# An antibody Fv against a Mucilaginibacter VapC toxin

Target, a type II toxin-antitoxin system VapC family toxin from Mucilaginibacter: MQFLIDTHVLIWYLDGSEKLPDRIRNIINDTDNDIIVSIVSLWEVVIKTSKHKRLSIDITFADVYNHIVDRDYLLLNVSLQHLNTLETLTLHHGDPFDRMLIAQALTEGLTIISADRQFDAYPANVSW

Starting Fv, with its heavy and light chains each numbered sequentially: VH: QVQLQQSGAELVKPGASVKLSCKASGYTFTNYYMNWVRQRPEQGLEWIGWINPGNGYTQYNEKFKGKATLTTDTSSSTAYMQLSRLTSEDSAVYFCARSPIGSGFDYWGQGTLVTVSA VL: DIVMTQSPATLSVTPGDRVSLSCRASQSVEDELHWYQQKSHESPRLLIKYASKLLSGIPSRFSGSGSGSDFTLSINSVEPEDVGVYYCQNSFRGLYTFGAGTKLELK

Co-folded model of the target and the binder:
Amino acid sequence: MQFLIDTHVLIWYLDGSEKLPDRIRNIINDTDNDIIVSIVSLWEVVIKTSKHKRLSIDITFADVYNHIVDRDYLLLNVSLQHLNTLETLTLHHGDPFDRMLIAQALTEGLTIISADRQFDAYPANVSW
Amino acid sequence: QVQLQQSGAELVKPGASVKLSCKASGYTFTNYYMNWVRQRPEQGLEWIGWINPGNGYTQYNEKFKGKATLTTDTSSSTAYMQLSRLTSEDSAVYFCARSPIGSGFDYWGQGTLVTVSA
Amino acid sequence: DIVMTQSPATLSVTPGDRVSLSCRASQSVEDELHWYQQKSHESPRLLIKYASKLLSGIPSRFSGSGSGSDFTLSINSVEPEDVGVYYCQNSFRGLYTFGAGTKLELK
């Protein structure tokens, strides 16, 4: 199956955080699954790891990017079709990173892995 | 091409300290962890610790806390390990090795022989 | 600390043999287990990362399997150049340990 993971899931995976349920870790580690990371999630990492903010005390942007490459995760760029889908979304919350992920998942037919219950307001498939 | 060039062999007396270096080239130094590994004569590999040059954070094998200190100089793309209060048990080859976060060590230096002799 | 136990300590083989080297972790390391080869007077060389992912340039006769606490490195037809010591190493939760190694030698 193909899964689009959100930024927090990726960071919790790298940190070994207990916030990431064993069920989700097993999905990510299963070689029969394709793990997809949006370029928008990398953009969010860059913004939040500025010198005034950190996603984790000991993880840098380079660590996140190198992990994606090292694990052979699929990196999903933003397309015009994704933007067309985004334009049609009802505004349920203001987080532009989450709304782009939803648009990408709907366009590509992907299941999102996220703990964020706000995703339930959208027609995308969400697993947690 | 990725290269890790280590400093030359050291002959030191018990109780002394030594500072070993590992100069990196062929990649962005701050983007990868630098690991240090000890191999005593006719023995296996022992992980000493890592340093992340991108943020300066370190992790040590408990066995080497107080013995080894890991630092970097990002302007020269060089990692350092200081070994203190040396004894004959510290006589070994010391390797530096690069890794992405949580991964295997994909490039290794040639090793530095440290001999502690009275 | 997670203890990595490798067996056998020494394995004597004839070229062409199929061999398996065992690595057992004292607790689950998921798939964060890596295999290295060290030939005489050389630095170690990474063969396999994440239990089963073969690095570029490593001959296809090498393969890795296992997850959790039991891992195997296999060589399906040993060649004379494969002589050396093989180490497993876990990277679980940022605290790394090596096994003691399996020495592969020719009869």

All structures and binding outcomes described here were computed, and none was measured.

## The heavy-chain loops along the target's D63–D70 helix

Round 1 made the substitution heavy Y32->W in CDR-H1, where the tyrosine rested against target N66. The change was predicted to boost binding, and this design became the parent. The tryptophan lay against the same asparagine, so the gain probably came from its larger ring covering that part of the helix more fully.

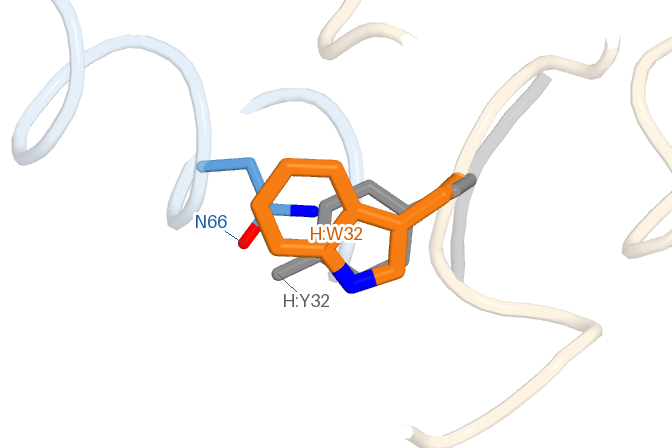
Heavy Y32->W beside target N66, with the old side chain in gray, the new one in orange and the target residue in blue. The close-ups each come from a single predicted structure, whose polar contacts are dashed; the discussion ignores those that don't recur across predictions.

Round 2 tried heavy I101->Y in CDR-H3. The isoleucine was nestled against target L14, I59 and D63. The modelled interface deteriorated, and the substitution was dropped. The tyrosine only grazed L14 and D63. Heavy Y33 gained hydrogen bonds to target D63 and the D58 backbone, but heavy W32 came away from N66 and heavy N55 lost its hydrogen bond to the D58 backbone. A long aromatic side chain apparently fitted this partly hydrophobic spot less well than a compact, branched one and disturbed the neighbouring loops.

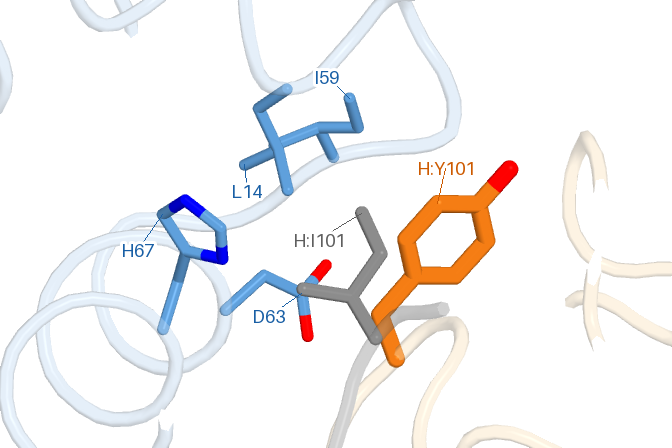
Heavy I101->Y among target L14, I59, D63 and H67.

## CDR-H3 and the light chain around target D70

Heavy S103, in CDR-H3, formed a hydrogen bond with target D70, and round 3 tested S103->Q. The variant underperformed the parent in silico by a wide margin and was discarded. It could not be placed reliably on the target, leaving no new contacts to interpret. Glutamine can also donate a hydrogen bond, but it may have been too long for a gap that serine already spanned.

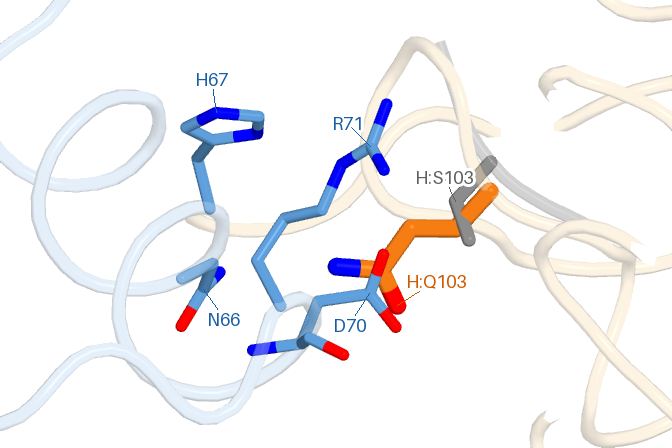
Heavy S103->Q, laid onto the parent's pose, with target N66, H67, D70 and R71.

Round 4 introduced light K49->S. This framework lysine lay against target D70, forming a salt bridge with its side chain and a hydrogen bond with its backbone. The substitution was predicted to diminish binding sharply, so the lysine stayed. No dependable binding geometry emerged. Serine has neither the charge nor the reach of lysine, which probably left the aspartate without an important partner.

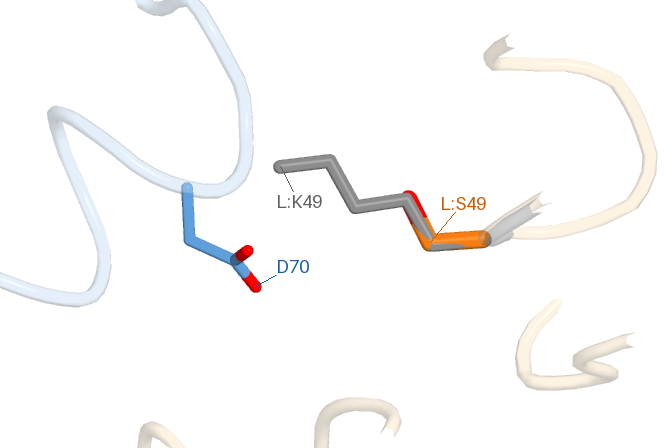
Light K49->S, superimposed on the parent's pose, next to target D70.

Round 5 made light Y50->N in CDR-L2, where the tyrosine hydrogen-bonded to target D70 and leaned on both D70 and R71. This was predicted to be very harmful and was not kept. The position of the Fv on the target became uncertain. Asparagine retained a polar group, but was probably too small to reach the aspartate or replace the ring's broad surface.

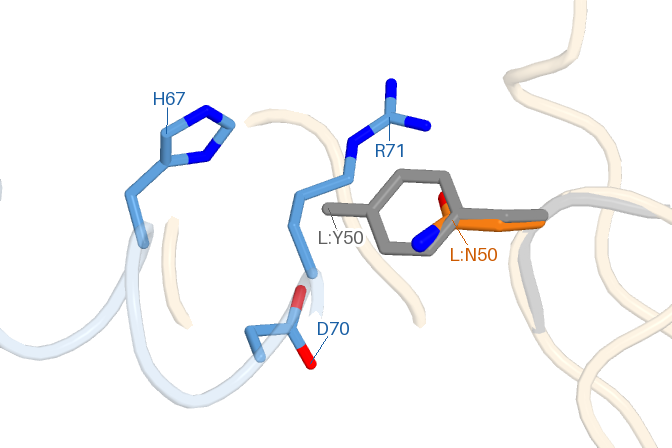
Light Y50->N, laid onto the parent's pose, with target H67, D70 and R71.

## CDR-H2 and CDR-H1 near target D58 and A62

In round 6, heavy Y57->F removed the hydroxyl from a CDR-H2 ring that sat against target D58. The substitution was predicted to be harmless but offered no advantage, and the parent kept its tyrosine. Phenylalanine touched D58 as well, suggesting that the ring made the contact and the hydroxyl contributed little.

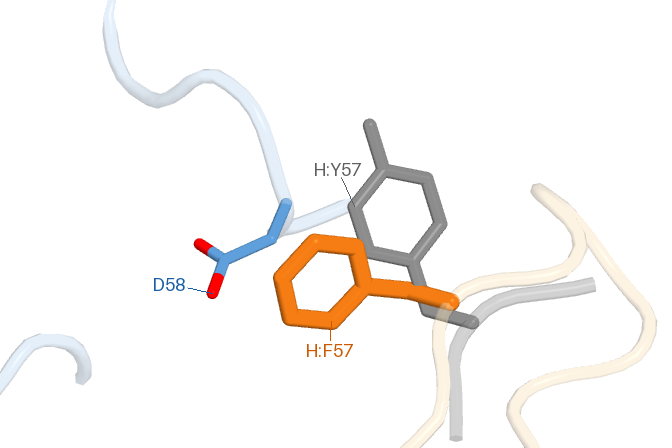
Heavy Y57->F beside target D58.

Round 7 tested heavy N31->E in CDR-H1. The asparagine touched target A62 and made a backbone hydrogen bond to N66. The modelled interface deteriorated severely, and the parent was retained. There was no trustworthy structure to inspect. A backbone bond need not depend on the side chain, so a plausible cause was the added negative charge near a target surface already carrying D58, D63 and D70.

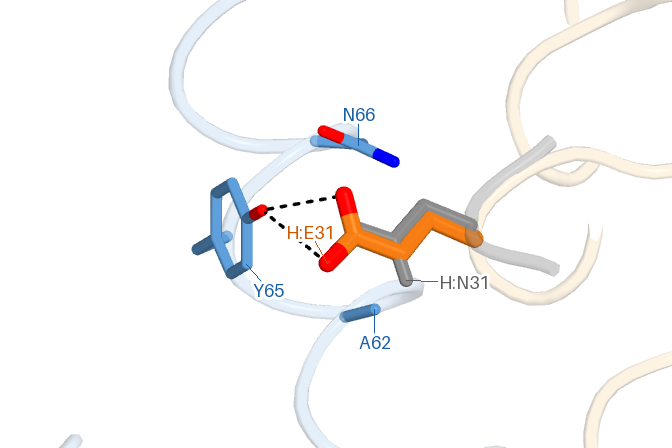
Heavy N31->E with target A62, Y65 and N66.

## CDR-H3 facing target D70

Round 8 made heavy S103->G, removing the side chain of the serine that hydrogen-bonded to target D70. It was predicted to diminish binding and was set aside. Glycine made only marginal contact with D70 and may also have loosened the loop. Together with the glutamine result, this suggested that the position suited a side chain both small and able to hydrogen-bond.

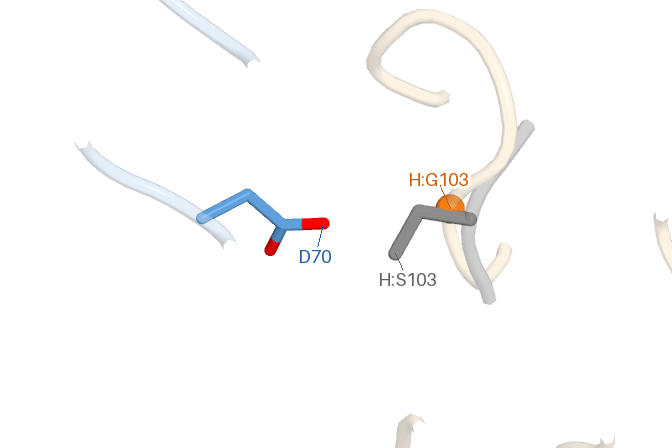
Heavy S103->G next to target D70.

Heavy P100 also rested on target D70, and round 9 tried P100->S. This variant underperformed in silico, so the proline remained. The serine lay against N66 instead. Heavy Y33 picked up a hydrogen bond to target D63, while hydrogen bonds were lost from heavy N52 to D63, heavy N55 to the D58 backbone and heavy S103 to D70. Such scattered changes suggested that the rigid proline helped hold CDR-H3, and with it the heavy chain, in register.

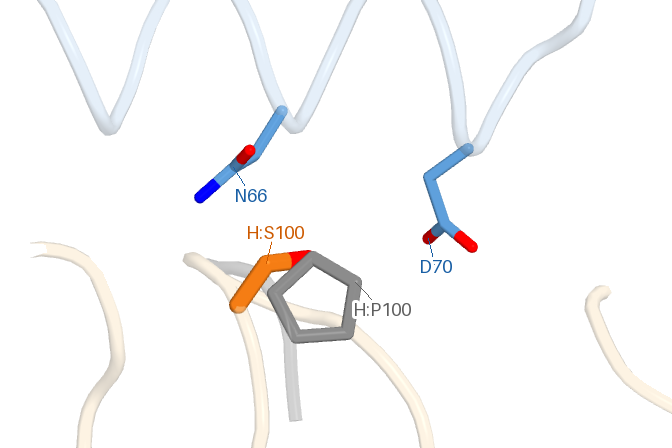
Heavy P100->S with target N66 and D70.

## The helix aspartates, target D63 and D70

Round 10 introduced heavy Y33->M in CDR-H1, where the tyrosine lay against target D63. The substitution was predicted to be strongly harmful and was rejected. Methionine kept no lasting contact with the target. Its flexible, nonpolar chain probably offered the aspartate neither the tyrosine's shape nor any polar attraction in exchange.

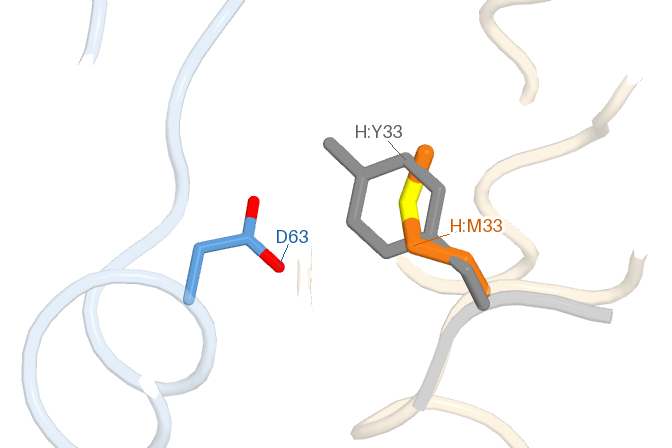
Heavy Y33->M beside target D63.

Round 11 made heavy P100->E, replacing the proline that touched target D70. Predicted binding diminished steeply, and the parent stood. The variant settled into no reliable orientation. Like serine, glutamate gave up the proline's backbone constraint, but it also brought a negative charge toward D70, which may explain the larger penalty.

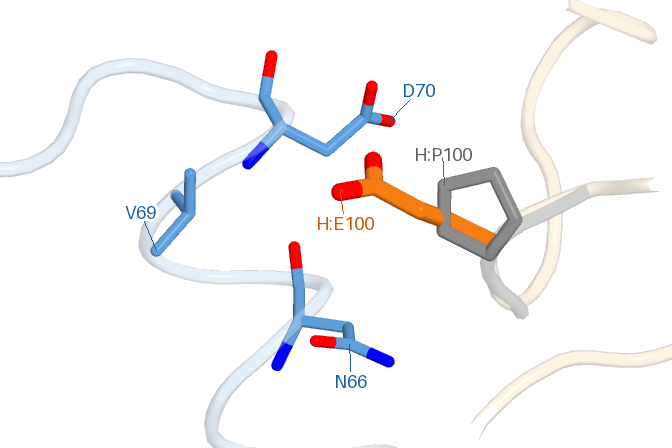
Heavy P100->E, superimposed on the parent's pose, with target N66, V69 and D70.

In round 12, light Y50->R replaced the tyrosine that hydrogen-bonded to target D70 and lay across D70 and R71. The variant greatly underperformed in silico and was not carried forward. Its contacts could not be assigned with confidence. Arginine might have paired with D70, but it would also have sat near the positive R71. With asparagine faring similarly, the position appeared to depend on the tyrosine's combination of a flat ring and a well-placed hydroxyl.

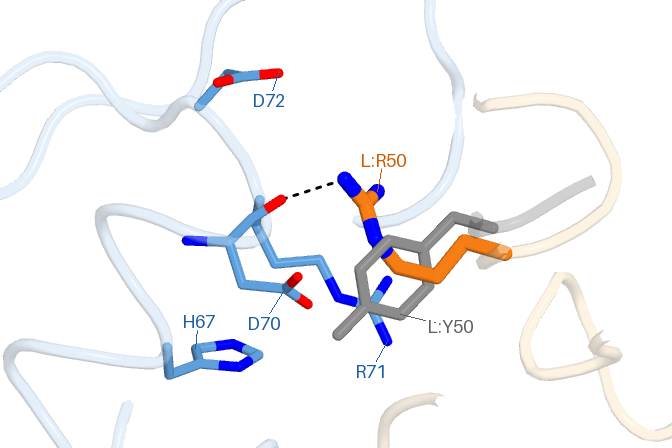
Light Y50->R among target H67, D70, R71 and D72.

Round 13 tested heavy Y33->N, putting a short amide in place of the ring that rested on target D63. The modelled interface deteriorated drastically, and the substitution was dropped. No convincing complex formed. Polarity alone seemed insufficient here, perhaps because asparagine was too short to engage the aspartate.

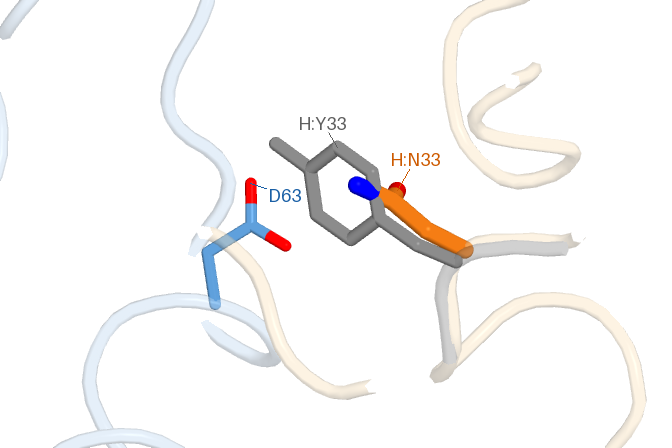
Heavy Y33->N next to target D63.

Round 14 tested heavy Y33->R, putting a long, basic side chain in place of the same ring on target D63. The variant outperformed the parent in silico and replaced it, carrying heavy W32 along. The arginine formed a salt bridge with D63. It combined reach with a complementary charge, as neither methionine nor asparagine did, and that probably more than repaid the loss of the ring.

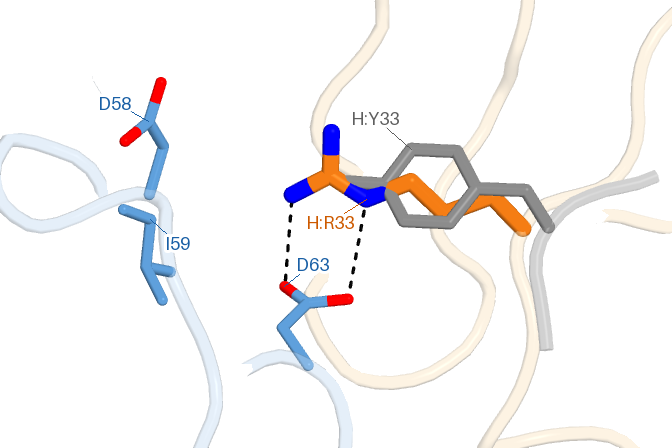
Heavy Y33->R with target D58, I59 and D63.

## CDR-H3 and CDR-L3 near target L14, G16 and R25

Round 15 made heavy G102->L at a CDR-H3 glycine that had no persistent contact with the target. The substitution was predicted to be helpful and joined heavy W32 and R33 in a new parent. The leucine settled against target L14, which heavy I101 also touched. It probably enlarged an existing hydrophobic patch by filling space that glycine had left empty.

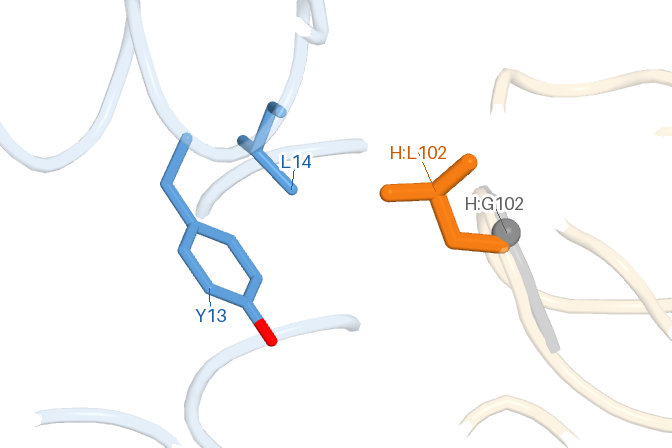
Heavy G102->L beside target Y13 and L14.

Round 16 tried light S91->N in CDR-L3, another position with no regular target contact. The modelled interface deteriorated, and the serine was kept. The asparagine did not engage the target either. Nearby, light E32 gained a salt bridge with target R25, while light R93 moved away from G16 and from the like-charged R25. The larger side chain may have shifted the loop, though these mixed changes did not clearly explain the loss.

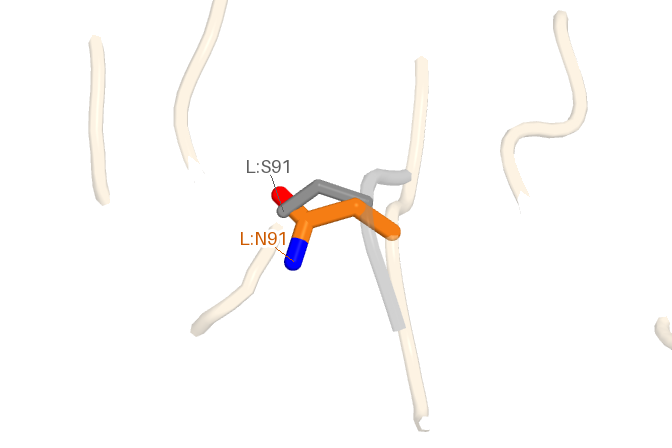
Light S91->N, with no target residue close enough to be drawn.

Round 17 introduced light R93->Y in CDR-L3. The arginine touched target G16 and sat close to the positive charge of R25. The change was predicted to diminish binding greatly and was not adopted. Tyrosine still touched G16, and other contacts appeared: light E30 against target R25, light D31 against N29, and a salt bridge from light E32 to R25. The contacts did not account for the outcome, since an apparent repulsion had gone and new interactions had formed.

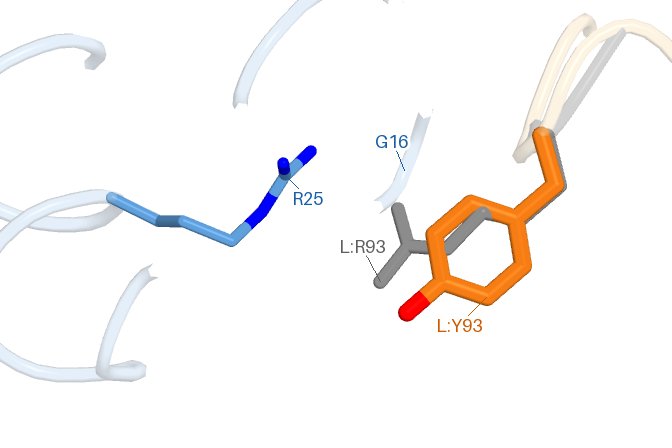
Light R93->Y with target G16 and R25.

## The whole interface

The best design was the parent established in round 15, carrying heavy Y32->W, Y33->R and G102->L with an unchanged light chain. It far outperformed the starting Fv in silico, and its interface was modelled with confidence.

Final Fv: VH: QVQLQQSGAELVKPGASVKLSCKASGYTFTNWRMNWVRQRPEQGLEWIGWINPGNGYTQYNEKFKGKATLTTDTSSSTAYMQLSRLTSEDSAVYFCARSPILSGFDYWGQGTLVTVSA VL: DIVMTQSPATLSVTPGDRVSLSCRASQSVEDELHWYQQKSHESPRLLIKYASKLLSGIPSRFSGSGSGSDFTLSINSVEPEDVGVYYCQNSFRGLYTFGAGTKLELK

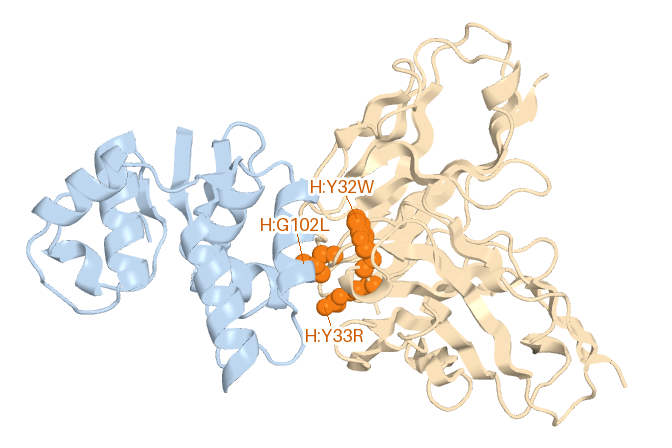
The final complex, with the target in pale blue, the Fv in pale orange and the side chains that differ from the start as orange spheres.

The predictions favored a binder that met the target's helix aspartates with positive charges and well-placed hydrogen bonds. Target D70 was held by a lysine at light 49, a tyrosine at light 50, a small hydroxyl side chain at heavy 103 and a proline at heavy 100, and every substitution tried in that group was predicted to be harmful. Target D63 was best served by an arginine at heavy 33, supported by heavy N52. In the final model, that arginine also joined heavy N55 in hydrogen-bonding to the target's D58 backbone. Light D31 and K53 formed salt bridges with target R71 and D72, respectively, although neither position was varied.

Around these polar contacts, the predictions favored a large aromatic at heavy 32 against target N66 and branched aliphatic side chains at heavy 101 and 102 against L14. Either tyrosine or phenylalanine served at heavy 57. They disfavored glutamate at heavy 31 or 100, tyrosine at heavy 101, methionine or asparagine at heavy 33, and lengthening or removing the side chain at heavy 103. They also favored keeping light S91 and R93, even though the contacts alone made both look replaceable.